# Variants of an antibody Fv against a Paenibacillus GNAT family protein

The target is a GNAT family protein from Paenibacillus: MYYGVYTYPNLTLCIKRIVIQTKERGYGTVTLKLLIHWAFNLTDTHRLWLDVKDYNVRAQHVYEAAGFKKEGTLRECIRTEGGFESLQIMSILRHEFRTDELNANLQIRGIQH

The starting Fv, with heavy and light chains each numbered sequentially: VH: QVQLVQSGAEVKKPGSSVKVSCKASGYTFTDYFISWVRQAPGQGLEYLGYIYPASGSPNYNEKFKGRVTITADKSTSTAYMELSSLRSEDTAVYYCAREEFDLDTTHSMDVWGQGTMVTVSS VL: DVVMTQSPLSLPVTLGQPASISCRSSQSLLEDDDNYLLNWFQQRPGQSPRRLIYKASNRASGVPDRFSGSGSGTDFTLKISRVEAEDVGVYYCMQDWDDPDTFGQGTKLEIK

Here is the predicted structure of the unmutated complex.
């Protein structure tokens, strides 16, 4: 499950995951696409970002396909039982989304700003 | 009724290449990974790699890097695995599998193709 | 590579009796909190593998409740509470914690 943490005045939305003991069968890729669409079309978000474990290459592929770009690594920032883990930081900026979504949204009335 | 249907059995000579197809139906092809796994006769399972069709980005088991190529054709909902420089030890059943990927859950191979027997002999 | 070791490799079981298969990993499979990236597959004779268990203890859709998974860290167990004739086959554990995905050697379950 996803939720966003919005930071005013920087117009930054951070995607977070919630671990739920009784998990609903989710459509993570579909939900991610909807959250991106909501962030840029229905809010004034400038920067949409997330972190992901650096070893989670599959998730990084999904995020890249959704339009996220890698911007850095937080080296050994999480202490775990097996040692220290790093996070990849990935983001979409508003101008990157609007270019792509404007072309797609010219077909879908009612989604425009 | 998610299905993965693979191409038919092949007999190949050493040094040649084989390309196995895996046609997906019953789901949105670009929302899931496709993995490739092989099984030599009487042996266990061995992972070859995967592709994410939405991006066309493959990842390979290092053991096979340089000999294996995994691709996807979004227009036909079909994944391909090509293995080059075939040797007799490459004789195996080759499976494609869909990886259920949900960013809130683990991924795992939830649907498997029927398998493609590839025999490499002189 | 993460090494997956199964035991036993051959498991003859009387019909209607329980069966237990062990899988050990060379590294902890802990992702976050209590999520362990360990999967179990069943391969019936002449068939493709079928997913039974994911995240160590979650039963896949359509899998009978006589199958259960447990374990943590490096030690995992697949249990069948009452073995049926259709349960004959080879059982594999697999980790997807680290690339590449790796499988155990397999455990051949037979009715004696």
């Amino acid at each position: 499950m996803y939720y966003g943490v919005y930071t005013y005045p920087n117009l930054t939305l951070c995607i977070k995951r919630i671990v739920i003991q009784t998990k609903e069968r989710g459509y993570g890729t579909v939900t991610l696409k909807l959250l991106i669409h909501w962030a840029f079309n229905l809010t004034d978000t400038h920067r949409l970002w997330l972190d992901v474990k650096d070893y989670n290459v599959r998730a990084q592929h999904v995020y890249e396909a959704a339009g996220f770009k890698k911007e850095g690594t937080l080296r050994e920032c999480i202490r775990t039982e097996g040692g220290f883990e790093s996070l990849q930081i990935m983001s979409i900026l508003r101008h990157e989304f609007r270019t792509d979504e404007l072309n797609a949204n010219l077909q879908i009335r009612g989604i425009q700003h | 009724q998610v299905q993965l249907v693979q191409s038919g059995a092949e007999v190949k000579k050493p040094g040649s290449s084989v390309k196995v197809s895996c046609k997906a139906s019953g789901y949105t092809f670009t929302d899931y990974f496709i993995s490739w796994v092989r099984q030599a006769p009487g042996q266990g399972l061995e992972y070859l790699g995967y592709i994410y069709p939405a991006s066309g980005s493959p990842n390979y088991n290092e053991k096979f890097k340089g000999r294996v190529t995994i691709t996807a054709d979004k227009s036909t909902s079909t994944a391909y695995m090509e293995l080059s420089s075939l040797r007799s030890e490459d004789t195996a059943v080759y499976y494609c599998a869909r990886e259920e990927f949900d960013l809130d859950t683990t991924h795992s191979m939830d649907v498997w193709g029927q398998g493609t027997m590839v025999t490499v002999s002189s | 590579d993460v090494v997956m070791t199964q035991s036993p490799l051959s498991l003859p079981v009387t019909l209607g009796q329980p069966a237990s298969i062990s899988c050990r990993s060379s590294q902890s499979l802990l992702e976050d909190d209590d999520n362990y990236l360990l999967n179990w597959f069943q391969q019936r004779p002449g068939q493709s593998p079928r997913r039974l268990i994911y995240k160590a203890s979650n039963r896949a859709s359509g899998v009978p409740d006589r199958f259960s998974g447990s374990g943590s860290g490096t030690d995992f167990t697949l249990k069948i509470s009452r073995v049926e004739a259709e349960d004959v086959g080879v059982y594999y554990c697999m980790q997807d914690w680290d690339d590449p995905d790796t499988f155990g050697q397999g455990t051949k379950l037979e009715i004696k």

All structures and effects on binding described here come from computation rather than experiment.

## Heavy F33R

With heavy F33R, predicted affinity goes down. In CDR-H1, heavy Phe33 lies against target Arg58, His61 and Val62. The arginine design cannot be placed reliably, but trading a ring for a positive charge beside target Arg58 plausibly costs packing and adds repulsion.

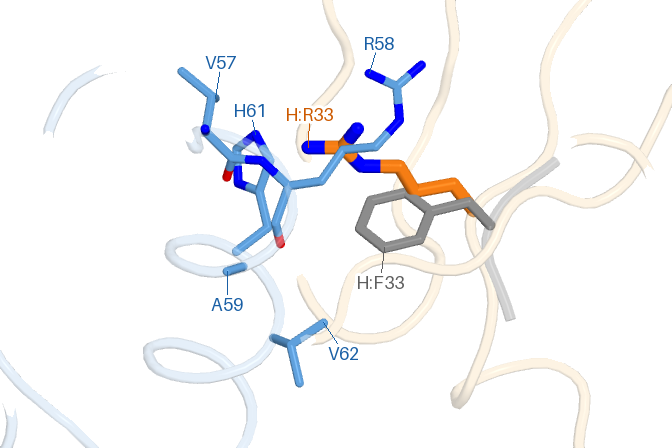
Heavy F33R laid onto the earlier pose, with the old side chain gray, the new one orange and target residues, including Arg58, His61 and Val62, blue. Each close-up shows one of several predicted models, with close polar atoms joined by dashes; the description keeps to bonds found in a majority of the models.

## Heavy S35K/F101H

Within the binder, the heavy S35K/F101H change decreases modelled affinity. Heavy Ser35 only grazes target Arg58, while heavy Phe101 in CDR-H3 covers target Arg58, Ala59 and Val62. No dependable pose emerges. Repulsion from the lysine, the more polar histidine ring, or both could be responsible.

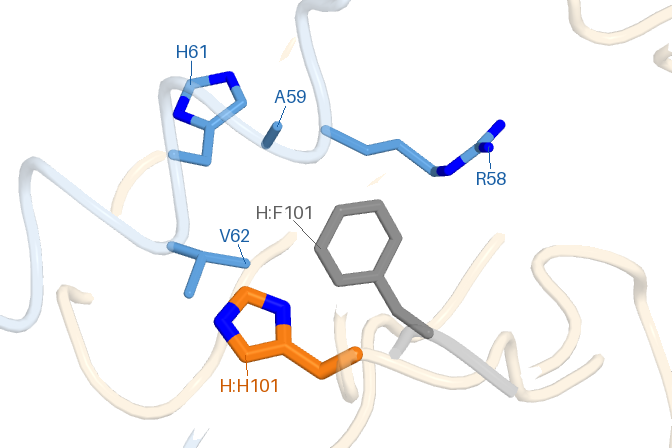
Heavy F101H beside target Arg58, Ala59 and Val62.

## Heavy D104K

Computed binding shows essentially no change for heavy D104K. The CDR-H3 aspartate makes little contact, whereas the lysine forms a salt bridge with target Asp51 and hydrogen bonds to target Asp51 and Asn56. The pose also shifts, and some packing on target His61 and Tyr2 is lost, perhaps cancelling the gain. The starting design is retained.

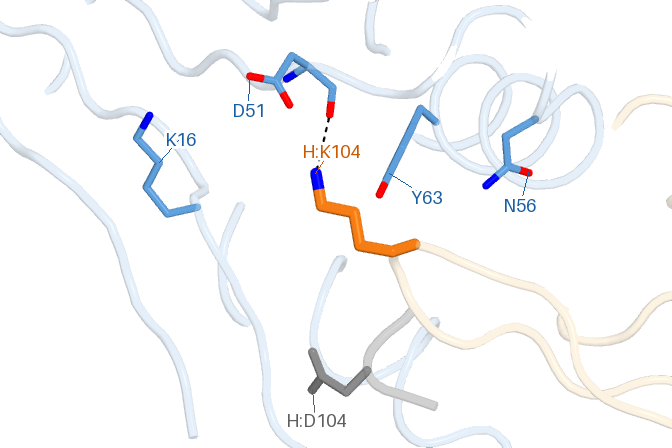
Heavy D104K near target Asp51 and Asn56, with the old binder laid onto the new pose.

## Light D99Q

Predicted affinity stays flat with light D99Q, which is not kept. This CDR-L3 position gives up a salt bridge with target Arg58 and rests against target Val57 instead. The bridge may be dispensable because heavy Glu99 and light Asp101 also pair with that arginine.

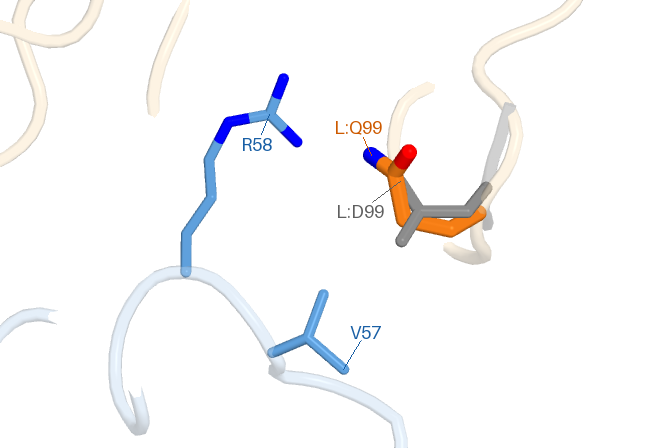
Light D99Q beside target Val57 and Arg58.

## Heavy F33M/L103P

The heavy F33M/L103P change is predicted to decrease affinity for the target. It removes the CDR-H1 ring along with a CDR-H3 leucine that touches target Tyr2, Leu32, Val62 and Tyr63. Methionine lacks a flat packing face and proline may distort the loop, but the new pose is uncertain and the two effects cannot be separated.

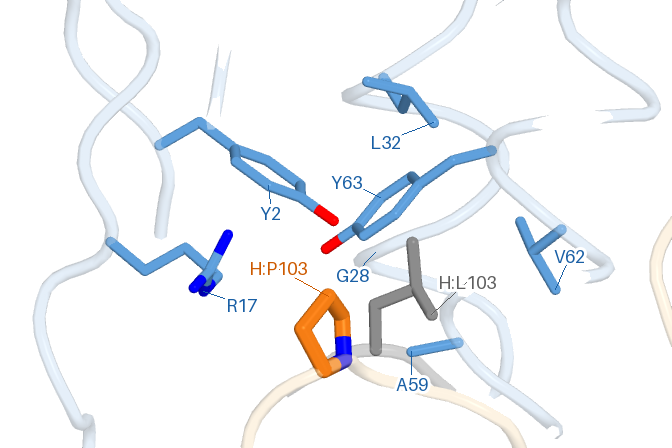
Heavy L103P among target Tyr2, Leu32, Val62 and Tyr63.

## Light W97K

For light W97K, the computed change in binding is an increase. The CDR-L3 tryptophan scarcely reaches target Tyr55. Lysine lies along that ring and forms a salt bridge with target Glu85, suggesting that both its aliphatic stem and its charged tip suit the site. Light Ser28 and Leu30 also gain contacts with target Glu81. This becomes the best design so far.

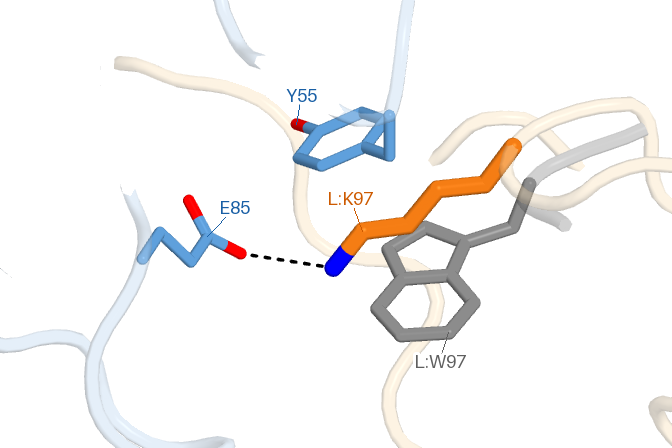
Light W97K beside target Tyr55 and Glu85.

## Light D98R/D99L

With light D98R/D99L, predicted affinity goes up, and both edits are carried forward. Where light Asp98 only skims target Tyr55, arginine packs against it and pairs with target Glu85. Light Leu99 exchanges the bridge to target Arg58 for nonpolar contact with target Val57. A less acidic CDR-L3 probably suits this surface, though the comparison credits neither edit alone.

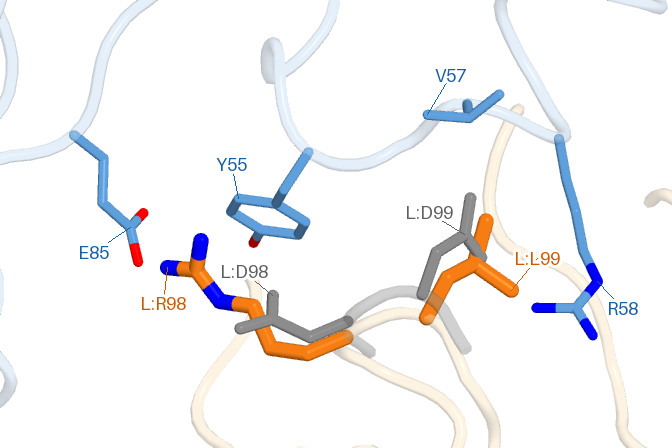
Light D98R/D99L with target Tyr55, Val57, Arg58 and Glu85.

## Heavy L103I

Within the binder, the heavy L103I change leaves modelled affinity about the same and is not kept. Isoleucine preserves the contact with target Tyr2 and adds target Tyr63, while heavy Phe101 loses target Thr29. The two hydrophobic isomers appear to serve about equally well.

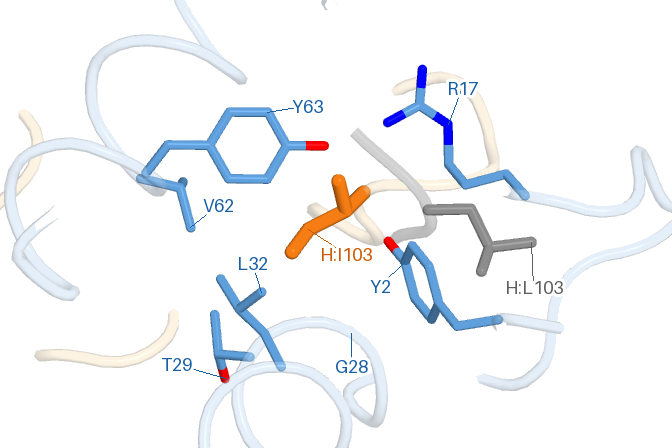
Heavy L103I near target Tyr2, Thr29 and Tyr63.

## Heavy S35E/light E31K

No appreciable change in binding is computed for heavy S35E/light E31K, and neither edit is retained. Heavy Glu35 gains a salt bridge with target Arg58. In CDR-L1, light Glu31 has a salt bridge with target Arg17 and a backbone hydrogen bond to target Lys53; lysine loses both and merely brushes target Tyr55 and Asn56. A gain on one chain may offset a loss on the other.

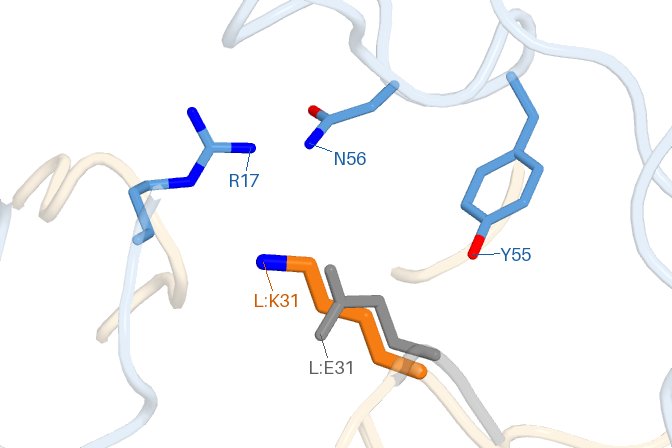
Light E31K near target Arg17, Tyr55 and Asn56.

## Light R98N

Predicted affinity is flat for light R98N, so the arginine stays. Asparagine loses the bridge to target Glu85 and most contact with target Tyr55, at little apparent cost. Light Lys97 may already satisfy the glutamate. The earlier gain from light D98R/D99L may therefore owe more to the leucine, or to removing negative charge, than to the added bridge.

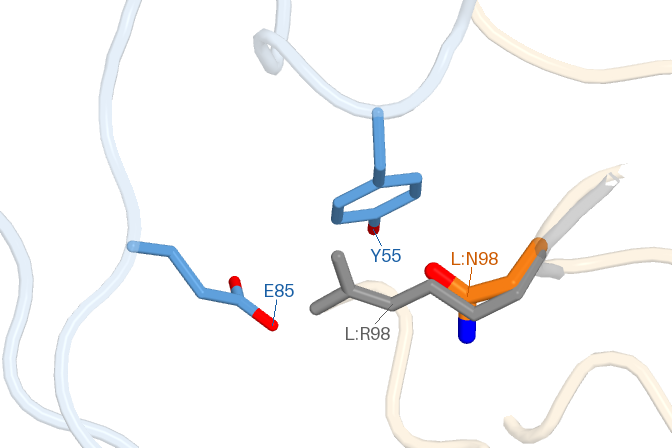
Light R98N beside target Tyr55 and Glu85.

## Light E31Y

The light E31Y change increases the binder's predicted affinity and joins the best design so far. Tyrosine gives up the salt bridge with target Arg17 but keeps the backbone hydrogen bond to target Lys53. It also packs against target Lys53, Tyr55 and Asn56 and hydrogen bonds to the last of these. This broad contact, which neither glutamate nor lysine achieves, probably outweighs the lost charge pair.

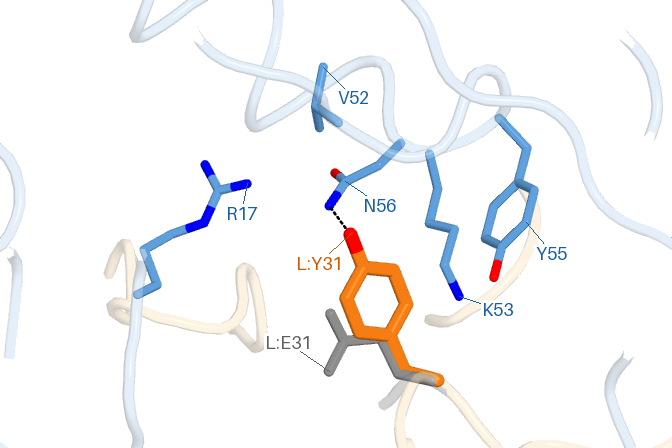
Light E31Y with target Arg17, Lys53, Tyr55 and Asn56.

## Heavy Y52I

For heavy Y52I, the computed change in binding is a decrease, and the tyrosine stays. Its CDR-H2 ring spans target His61, Val62 and Ala65, whereas isoleucine reaches only the histidine. The pose shifts, with heavy Asp31 and Phe101 losing target Thr29, and new CDR-H3 contacts do not compensate. This helical surface seems to need the reach of a ring as well as hydrophobicity.

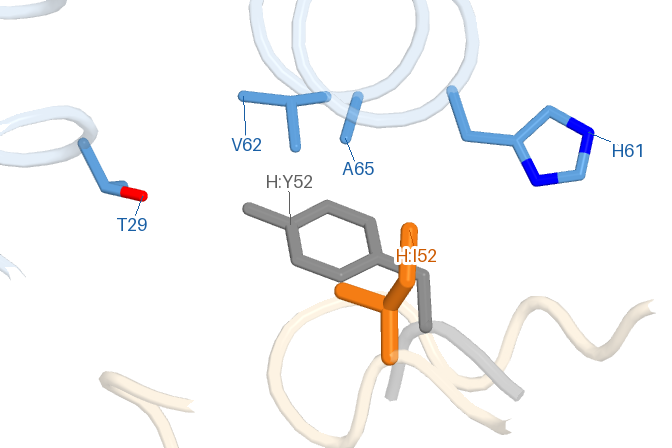
Heavy Y52I beside target His61, Val62 and Ala65.

## Heavy E100W/light N58H

With heavy E100W/light N58H, predicted affinity holds level, and the pair is set aside. In CDR-H3, tryptophan replaces a salt bridge to target Arg25 with wider packing across target Glu24, Arg25 and Gly26, apparently an even trade. Light position 58, in CDR-L2, has no consistent target contact with either side chain.

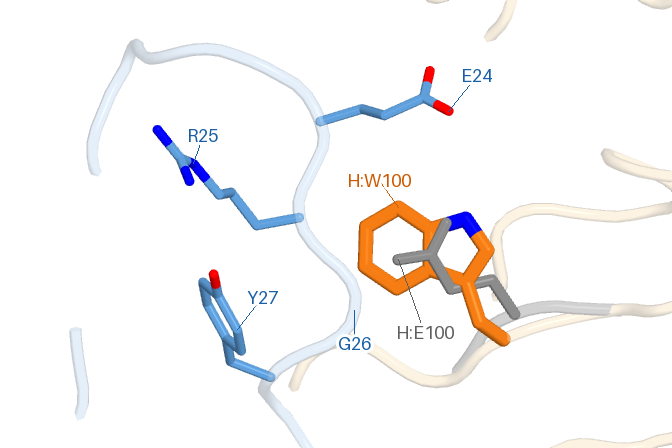
Heavy E100W beside target Glu24, Arg25 and Gly26.

## Heavy R98K/L103V

Within the binder, the heavy R98K/L103V change does not noticeably alter modelled affinity and is not adopted. Heavy position 98 makes no stable target contact before or after. Heavy Val103 keeps the leucine's contacts with target Met1 and Tyr2 and adds target Arg17, again suggesting tolerance for different aliphatic shapes.

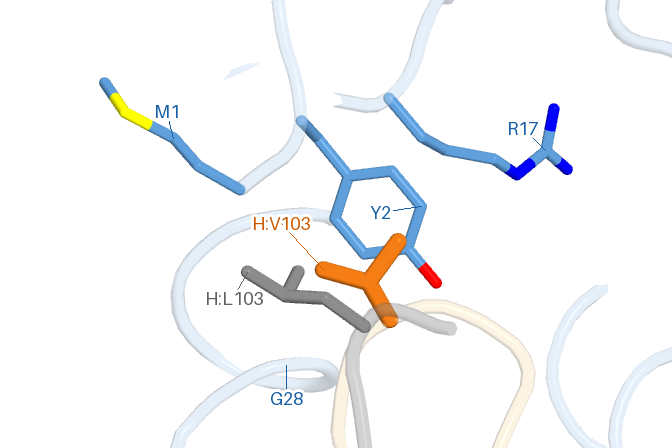
Heavy L103V near target Met1, Tyr2 and Arg17.

## Light Y36R

Computed binding is essentially unchanged by light Y36R, which is not kept. The CDR-L1 tyrosine only grazes target Glu81, and arginine finds no lasting partner. An opposite charge nearby is evidently not enough to produce a salt bridge.

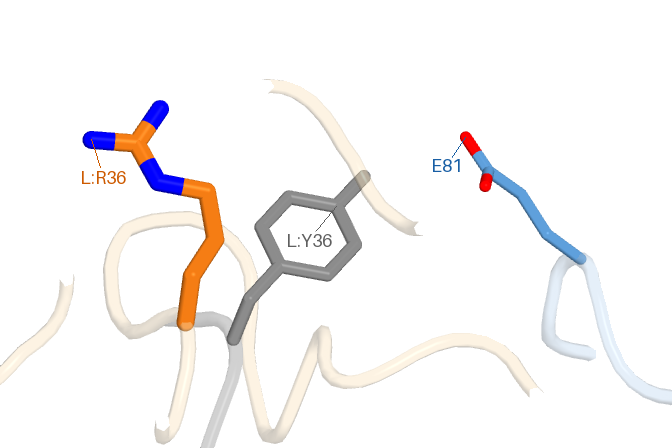
Light Y36R near target Glu81.

## Light E31Y/W97K/D98R/D99L and the target's preferences

The best design overall carries light E31Y/W97K/D98R/D99L and is predicted to bind far better than the start: VH: QVQLVQSGAEVKKPGSSVKVSCKASGYTFTDYFISWVRQAPGQGLEYLGYIYPASGSPNYNEKFKGRVTITADKSTSTAYMELSSLRSEDTAVYYCAREEFDLDTTHSMDVWGQGTMVTVSS VL: DVVMTQSPLSLPVTLGQPASISCRSSQSLLYDDDNYLLNWFQQRPGQSPRRLIYKASNRASGVPDRFSGSGSGTDFTLKISRVEAEDVGVYYCMQDKRLPDTFGQGTKLEIK

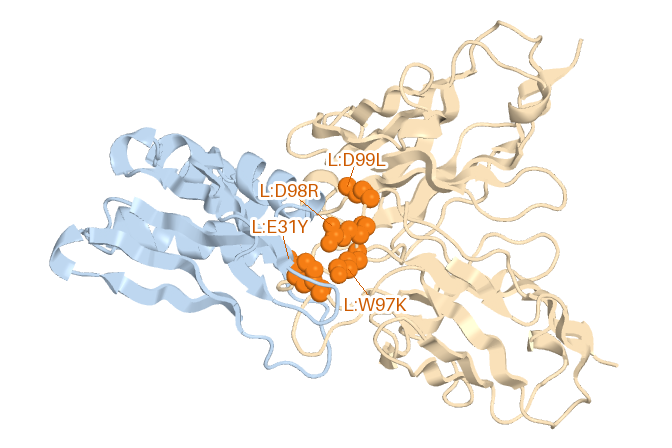
The final complex, with the target pale blue, the binder pale orange and side chains that differ from the start as orange spheres.

The predictions favor an aromatic core, with heavy Phe33, Tyr50, Tyr52 and Phe101 against the target helix from Arg58 to Ala65. Acidic side chains surround it: heavy Glu99 and light Asp101 pair with target Arg58, and heavy Asp31 with target Lys33 and Arg109. Heavy position 103 accepts leucine, isoleucine or valine.

On the light chain, they favor tyrosine at 31 against target Lys53, Tyr55 and Asn56, and lysine at 97 reaching target Tyr55 and Glu85. Leucine at light 99, on target Val57, does well alongside either arginine or asparagine at light 98.

They disfavor replacing the core rings. Positive charge at heavy 33 or 35 and proline at heavy 103 also warrant caution, although the latter two positions receive those residues only in paired edits. A new salt bridge offers little predicted benefit when other contacts are lost along with it.